Recognition of a HlyB C-terminal domain-containing protein by a helical minibinder

A tyrosine carried on a loop, beside strands rich in aromatic side chains, marked the binding site on the haemolysin activator HlyB C-terminal domain-containing protein of a Bacteroidales bacterium. The binder was a 63-residue, three-helix protein. All structures and changes in binding described here came from computation, not measurement.

Target sequence: MTGKHSIGIQLNPYFDEALFKQISVKPVYALRYSYRINEHITIGPELSGYFAKVLNDDFTFGNFNAGGFFRYSFLPSARIRPFIELSPYYTYHYWKNFPEIAYSDQEPNGNMSFISGYAAPGISLFSKSGKISLDLFYKFSNKTFVNNNQSVFSYRLNFNF

Starting binder sequence: SPEQIEASMPFAALLIARGDPEGVREVLRQLREARAELDRDGADPKLAEKVDKNIAVAEEKLR

Folding the sequences together gives this model.
């Protein structure tokens, strides 16, 4: 019997270290609950984010994202299941102790919020029992320094029940 | 989106001020992509000016 429920965990590197040698960044994290409406369609909520600290500085910043996703699976009975996924989410971005920079008028502490989203083709690799699966996917979204908490290529481990 | 670009401008400024030439070149590349997006979307001139200011500072630093 195949369950309709899944808990998914994502951890991916967020920043190219060559670009951000002065910044220590935690992996982009996500926690997702998935409900399979039918053999093709899965939906659910997702929470994600990152935390970053600038080396040799008190400056810190990060994101908290809350949203959902819609997934369509093309071969829903296979061990390797291609899919396409859409995810709108609300982003809360914060920063603390932003340093003075002559050409910037940024406040030392603050936050801002905005709506974001991604579209992602991918595949799911299912264990023989179907209780565990691995998603491999490529996110297409507007990429900015603030939104760089999501890898372009990503993986997610799922526990299906 | 314009909001995401606006949110990233202070961080771009920081990376330009404190980054090595390799890092500043990558920030400049990303700033140019953001500027092209604003042109396509017809974004607020004030935001475009902020992006252009960061581009100018990055270019000056790399000379």
């Amino acid at each position: 019997m195949t369950g309709k429920h899944s808990i998914g965990i994502q951890l991916n590197p967020y920043f190219d270290e060559a670009l951000f040698k002065q910044i220590s960044v935690k992996p982009v994290y996500a926690l997702r609950y998935s409900y399979r409406i039918n053999e093709h369609i899965t939906i659910g909520p997702e929470l994600s984010g990152y935390f970053a600290k600038v080396l040799n500085d008190d400056f810190t910043f990060g994101n908290f994202n809350a949203g959902g996703f819609f997934r369509y699976s093309f071969l829903p009975s296979a061990r390797i299941r291609p899919f396409i996924e859409l995810s709108p989410y609300y982003t809360y971005h914060y920063w603390k102790n932003f340093p003075e920079i002559a050409y910037s008028d940024q406040e030392p502490n603050g936050n801002m919020s905005f709506i974001s989203g991604y579209a992602a083709p991918g595949i799911s690799l299912f264990s023989k029992s179907g209780k565990i699966s691995l998603d491999l996917f490529y996110k297409f979204s507007n990429k900015t320094f603030v939104n760089n908490n999501q890898s372009v290529f990503s993986y997610r481990l799922n526990f299906n029940f | 989106s314009p909001e995401q670009i606006e949110a990233s401008m202070p961080f771009a400024a920081l990376l330009i001020a404190r980054g090595d030439p390799e890092g500043v070149r990558e920030v400049l590349r990303q700033l140019r992509e953001a500027r092209a997006e604003l042109d396509r979307d017809g974004a607020d001139p004030k935001l475009a000016e902020k992006v252009d200011k960061n581009i100018a500072v990055a270019e000056e630093k790399l000379r």

The starting binder laid helix 1 across the site, while helix 2 reached the target's Phe145 and helix 3 reached the loop tyrosine, Tyr103. Each design was built on the running best and compared with it. All replacements were made in the binder.

(1) The first design carried A17D in helix 1, where alanine rested on the target's Ile101 and made a backbone hydrogen bond to Tyr103. In this variant, the interaction with the target was predicted to be preserved. Aspartate kept the Ile101 contact but lost the hydrogen bond. The position seemed to tolerate a charge without profiting from it, and the starting design remained the running best.

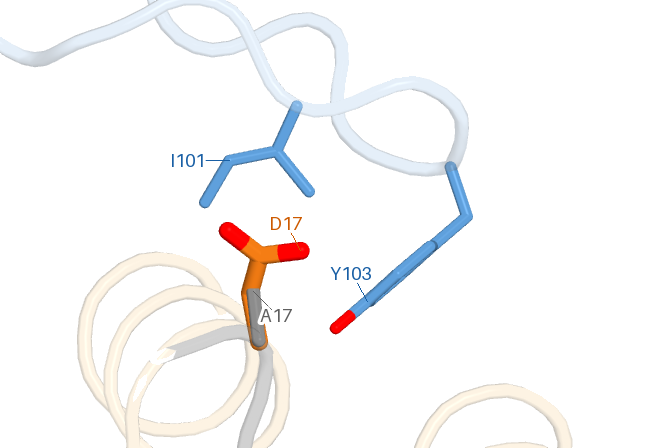
A17D beside the target's Ile101 and Tyr103, with the old side chain gray, the new one orange and target residues blue. Throughout, dashed lines are the polar contacts of just the one model drawn; only those that persist from model to model count as bonds in the text.

(2) E3P/L14Y altered helix 1, where Glu3 lay on the target's Phe114 and Leu14 sat among Phe59, Phe98, Pro99 and Ile101. Binding with this pair was predicted to improve, and it became the running best. Pro3 stayed on Phe114. Tyr14 gave up Phe98, reached Val54 and hydrogen-bonded to Asp57. Tyrosine plausibly suited a hydrophobic patch with an acidic rim, although proline, which fits well near the start of a helix, may have shared the credit.

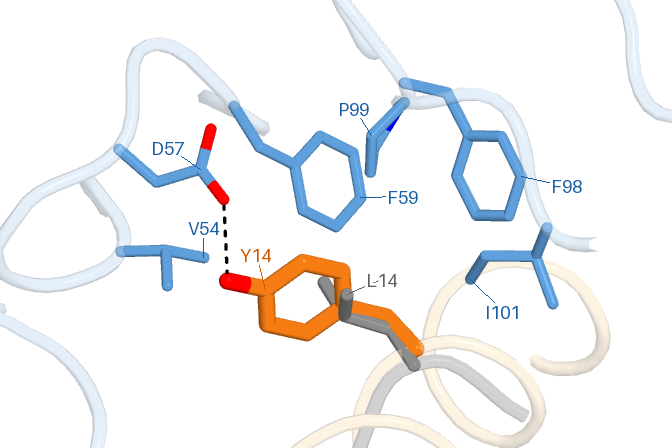
L14Y among the target's Val54, Asp57, Phe59, Phe98, Pro99 and Ile101.

(3) Here P10V/Y14L was examined, replacing a proline that met the target's Phe98 and Gln106 and the tyrosine bonded to Asp57. Predicted binding was diminished, and the pair was discarded. Val10 added a contact with Trp95, but Leu14 touched only Val54, Phe59 and Pro99. Losing the hydrogen bond was a likely cost, though the effect of removing proline could not be separated from it.

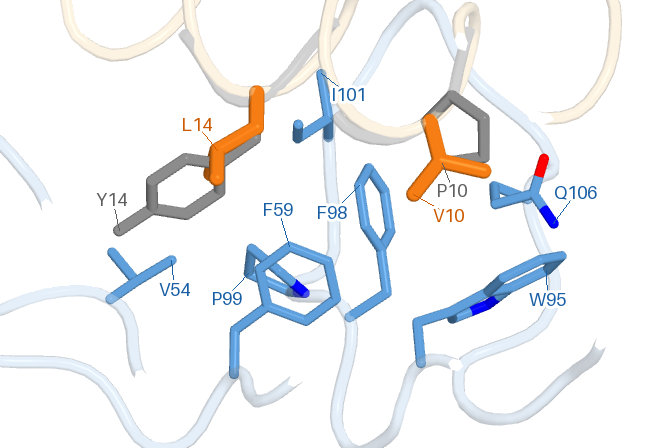
Y14L and P10V with the target's Val54, Phe59, Trp95, Phe98, Pro99 and Gln106.

(4) A7M/R18K changed an alanine lying against the target's Met112 and Phe114, and an arginine that touched Pro99 and formed a salt bridge with Asp57. When it was applied, binding was expected to stay flat. Met7 extended to His93 and Val146, whereas Lys18 lost the bridge and only grazed Gln22. A gain may have offset a loss, or neither mattered much. Neither replacement was kept.

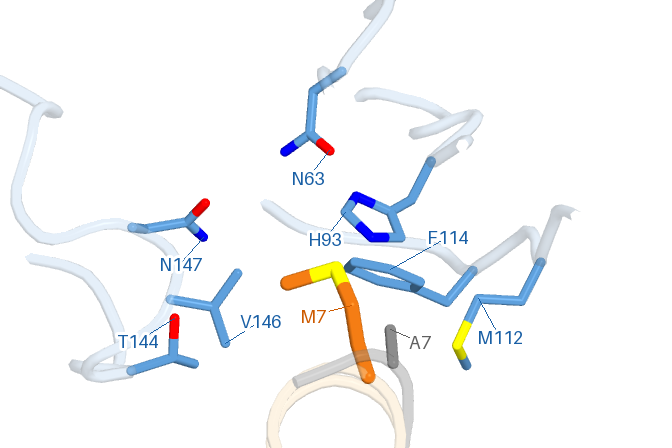
A7M near the target's His93, Met112, Phe114 and Val146.

(5) A7L/A13V enlarged two alanines, the first against the target's Met112 and Phe114, the second touching Tyr103 and bonded to it through the backbone. The modelled interaction was weakened, and both alanines were retained. Leu7 found no new partner, Val13 added Phe98 and Ile101, and the binder's Gln4 lost its hydrogen bond to Ser116. The added bulk may have disturbed the seating of helix 1.

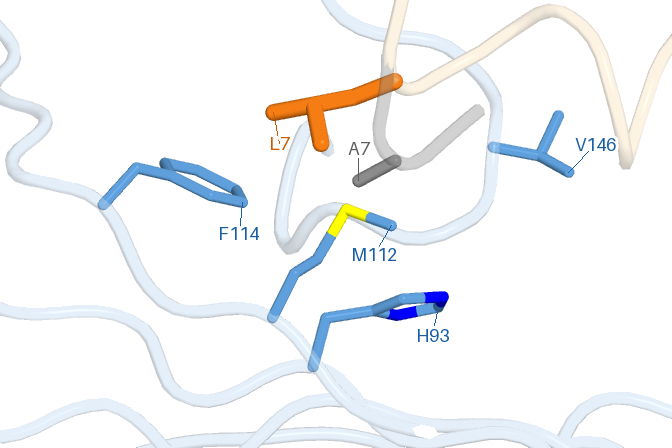
A7L with the target's His93, Met112, Phe114 and Val146.

(6) K53Y replaced a helix 3 lysine that, in the running best, only brushed the target's Tyr103. Binding with K53Y was predicted to hold. The new ring packed against Tyr103, but this aromatic contact apparently added little, and lysine was kept.

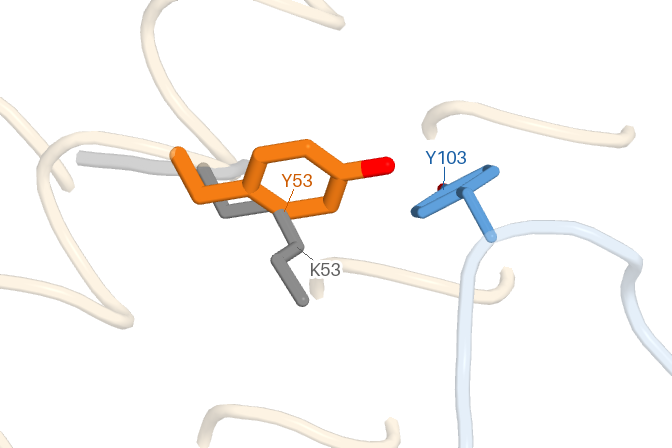
K53Y beside the target's Tyr103.

(7) Here A12V was examined, at a helix 1 alanine facing the target's Phe145. Predicted binding was enhanced, and this design became the running best. Valine kept the same partner, while the binder's Pro10 gained Trp95 and Ala13 gained Phe98, though Tyr14 lost Ile101. The lone replacement accounted for the gain, probably because its extra methyl groups covered the phenyl ring more fully.

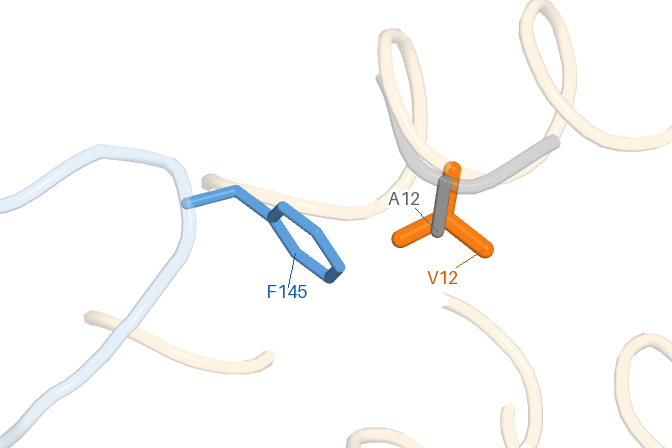
A12V against the target's Phe145.

(8) A7T/P10D placed polar groups where Ala7 met the target's His93, Met112 and Phe114, and Pro10 met Trp95, Phe98 and Gln106. With it applied, binding was expected to go down, so it was set aside. Thr7 touched Trp95 and Met112. Asp10 hydrogen-bonded to Ser104 but left both aromatic rings, and the binder's Pro3, Gln4 and Glu6 lost contacts. One new polar bond probably could not repay the lost nonpolar packing.

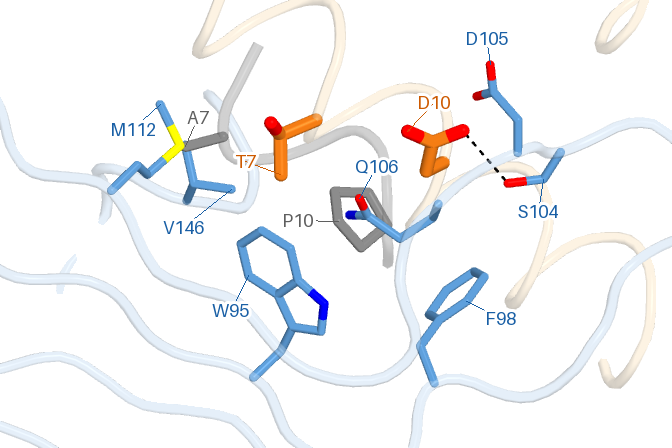
A7T and P10D with the target's Trp95, Phe98, Ser104, Gln106 and Met112.

(9) A17V/K53Q changed two neighbors of the target's Tyr103. Ala17 touched it and Ile101, while Lys53 now lay against it and bonded to its backbone. In this variant, the interaction was predicted to be weakened, and neither replacement was carried forward. Both new residues kept those contacts, but the binder's Ala13 lost its backbone bond to Tyr103 as Asn54 gained a hydrogen bond to that residue. A small rearrangement around the loop may have been responsible.

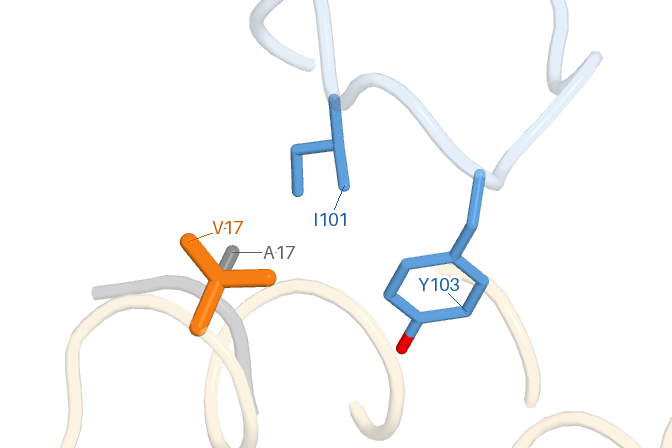
A17V beside the target's Ile101 and Tyr103.

(10) E6Y replaced a helix 1 glutamate resting on the target's Met112. Binding with E6Y was predicted to worsen greatly, and the running best stood. The binder shifted on the target, with Tyr6 lying against Val146 and Asn147. Its Pro3 and Gln4 both left Phe114, and the bond from Gln4 to Ser116 broke. The large ring apparently could not be accommodated in the original arrangement.

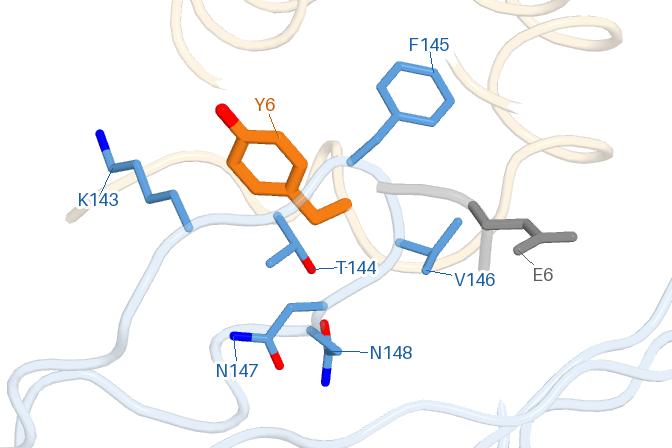
E6Y with the binders superimposed, near the target's Phe145, Val146 and Asn147.

(11) Here A7L/I16E/D20S/K53Y was examined. Ala7 lay on the target's His93, Met112 and Phe114, Ile16 skimmed Tyr103, Asp20 in the loop after helix 1 hydrogen-bonded to Gln22, and Lys53 bonded to the Tyr103 backbone. Predicted binding was sharply diminished, and all four were dropped. The binder could not be placed reliably, so no contacts explained the result. K53Y had been tolerated alone and A7L had appeared in another setback, but no single cause could be assigned.

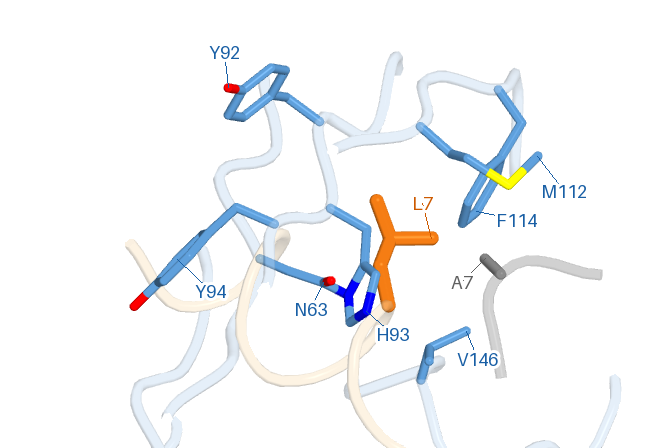
A7L, overlaid on the running best, near the target's His93, Met112 and Phe114.

(12) F11L/D20N changed a phenylalanine set among the target's Phe20, Ile23, Phe61 and Phe145, together with the aspartate bonded to Gln22. When it was applied, binding was expected to go up, giving a new running best. Leu11 retained only Phe61 and Phe145, and Asn20 scarcely reached Gln22. The reduced contacts did not explain the gain. Leucine may have fitted more easily among the rings, but it was never tested alone.

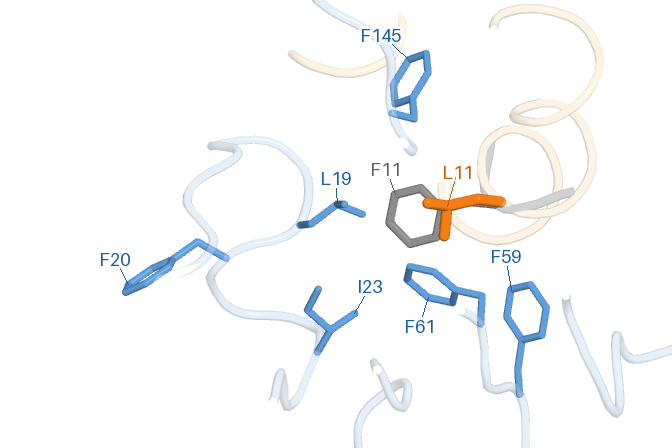
F11L among the target's Phe20, Ile23, Phe59, Phe61 and Phe145.

(13) A17D/K53R replaced the alanine on the target's Ile101 and the lysine that packed against Tyr103 and bonded to its backbone. The modelled interaction was preserved, and the running best was unchanged. Asp17 added packing and a backbone bond with Tyr103, while Arg53 made only glancing contact. One hold on the tyrosine seemed to have been exchanged for another.

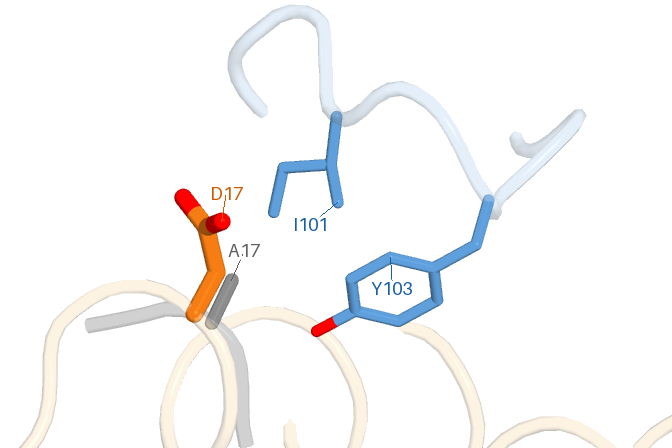
A17D with the target's Ile101 and Tyr103.

(14) Q4E introduced a charge where Gln4 lay on the target's Phe114 and Thr144 and hydrogen-bonded to Ser116. Binding with Q4E was predicted to hold, and glutamine stayed. Glutamate kept these contacts and added bonds to Asn142 and Asn147. The cost of stripping water from a carboxylate may have cancelled their benefit.

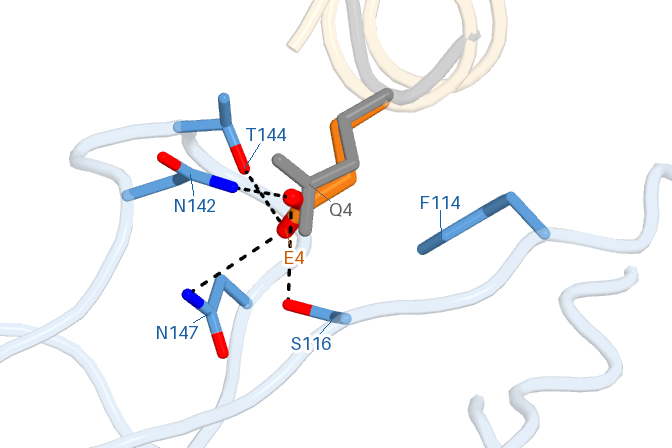
Q4E with the target's Phe114, Ser116, Asn142, Thr144 and Asn147.

(15) Here A13D/N20D/G23A/K53R was examined. Ala13 touched the target's Phe98 and Tyr103, Asn20 grazed Gln22, Gly23 in helix 2 lay just within reach of Ala18 and Gln22, and Lys53 held Tyr103. Predicted binding was enhanced, and all four entered the running best. Asp13 kept its backbone bond to Tyr103 and added a hydrogen bond to Ser104, while Ala23 packed against Phe20. Asp20 remained marginal, and Arg53 bonded to the Tyr103 backbone. The Ser104 bond and alanine's greater preference for a helix were plausible contributors, though neither was isolated.

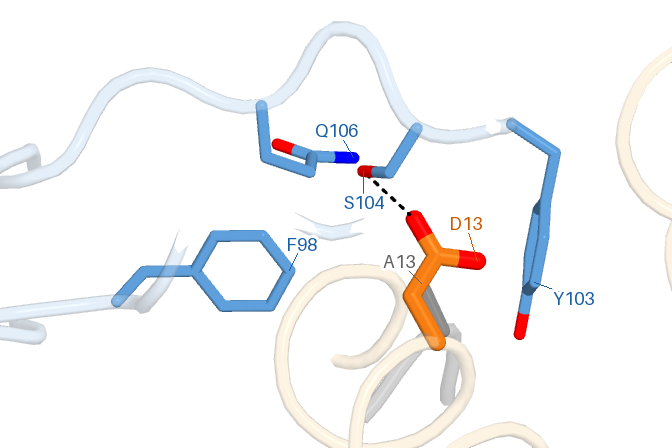
A13D with the target's Phe98, Tyr103, Ser104 and Gln106.

(16) A7F/E33F replaced the alanine against the target's His93, Met112 and Phe114, and a helix 2 glutamate with no lasting target contact. With it applied, binding was expected to fall steeply, and it was rejected. Phe7 kept those partners and added Asn147 and Asn148, while Phe33 just reached Lys143. The contacts alone did not explain the fall. Crowding at position 7 was possible, as was a penalty for a largely unpartnered ring at position 33.

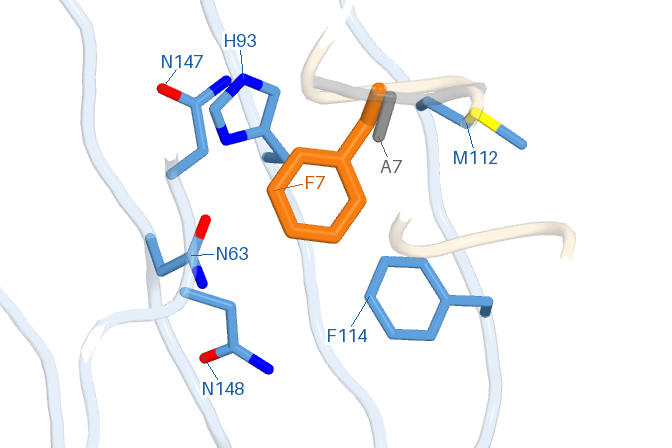
A7F among the target's His93, Met112, Phe114, Asn147 and Asn148.

(17) A17D/A48V changed Ala17, which touched the target's Ile101 and Tyr103 and made a backbone bond to the latter, and Ala48, which lay off the interface in helix 3. In this variant, the interaction was predicted to be preserved, and neither replacement was adopted. Asp17 kept the packing without the bond, and Val48 found no steady partner. Aspartate at position 17 again appeared neutral.

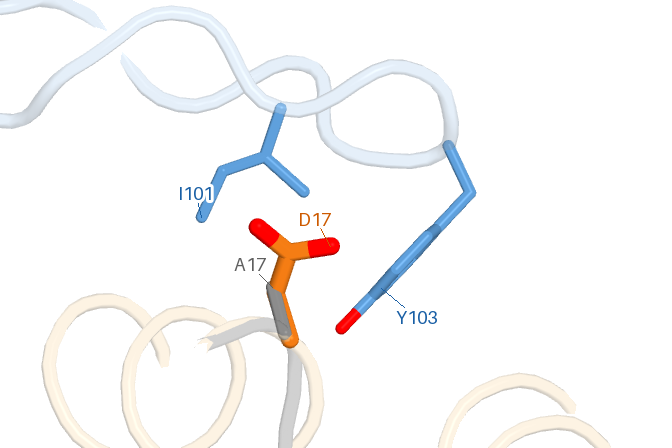
A17D next to the target's Ile101 and Tyr103.

(18) Q4E was tried on the newer running best, in which Gln4 touched the target's Phe114 and Thr144 without a hydrogen bond. Binding with Q4E was predicted to hold. Glutamate bonded to Ser116 and Asn147, but these bonds probably did little more than replace those to water, and the replacement was not kept.

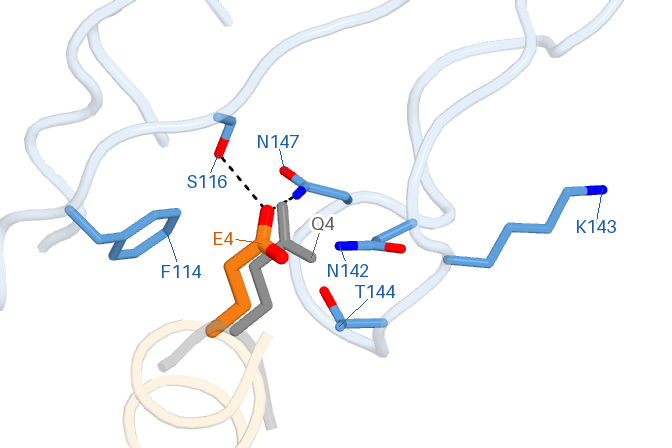
Q4E near the target's Phe114, Ser116, Thr144 and Asn147.

The best design overall was design 15, which differed from the start by E3P/F11L/A12V/A13D/L14Y/G23A/K53R. Its predicted binding was far better than that of the starting binder, and its interface was modelled with confidence.

Final binder sequence: SPPQIEASMPLVDYLIARGDPEAVREVLRQLREARAELDRDGADPKLAEKVDRNIAVAEEKLR

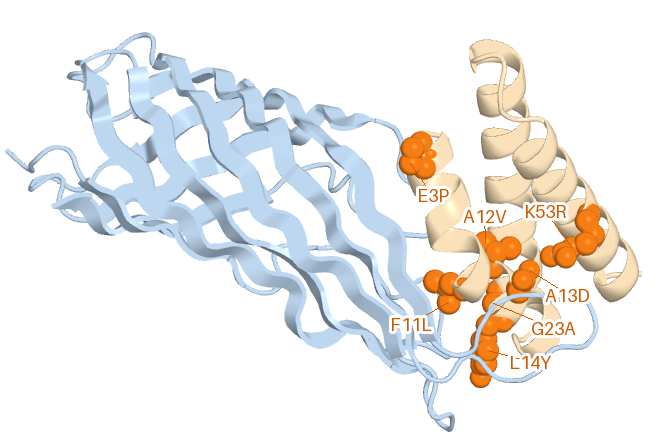
The final complex, with the target pale blue, the binder pale orange and side chains that differ from the start as orange spheres.

The predictions favored an interface carried by helix 1, with modest nonpolar side chains against the target's rings. Valine at binder position 12, on Phe145, was the only gain traced to a single replacement. The best design also placed Pro3 on Phe114, Ala7 against His93, Met112 and Phe114, Pro10 against Trp95 and Phe98, Leu11 against Ile23 and Phe61, and Leu15 and Ala23 on Phe20. Polar groups were favored where they had a partner beside such packing, with Tyr14 and Arg18 meeting the target's Asp57 and Asp13 meeting Ser104. Positions 13, 17 and 53 held Tyr103, although aspartate at 17 and tyrosine at 53 brought no gain, nor did glutamate at 4.

The predictions argued most directly against tyrosine at position 6. They also disfavored designs that replaced Pro10 or put leucine, threonine or phenylalanine at position 7, although those replacements always came with others and a design with methionine at 7 was tolerated. Additional contacts did not reliably improve predicted binding, and designs that loosened the start of helix 1 from the target generally fared worse.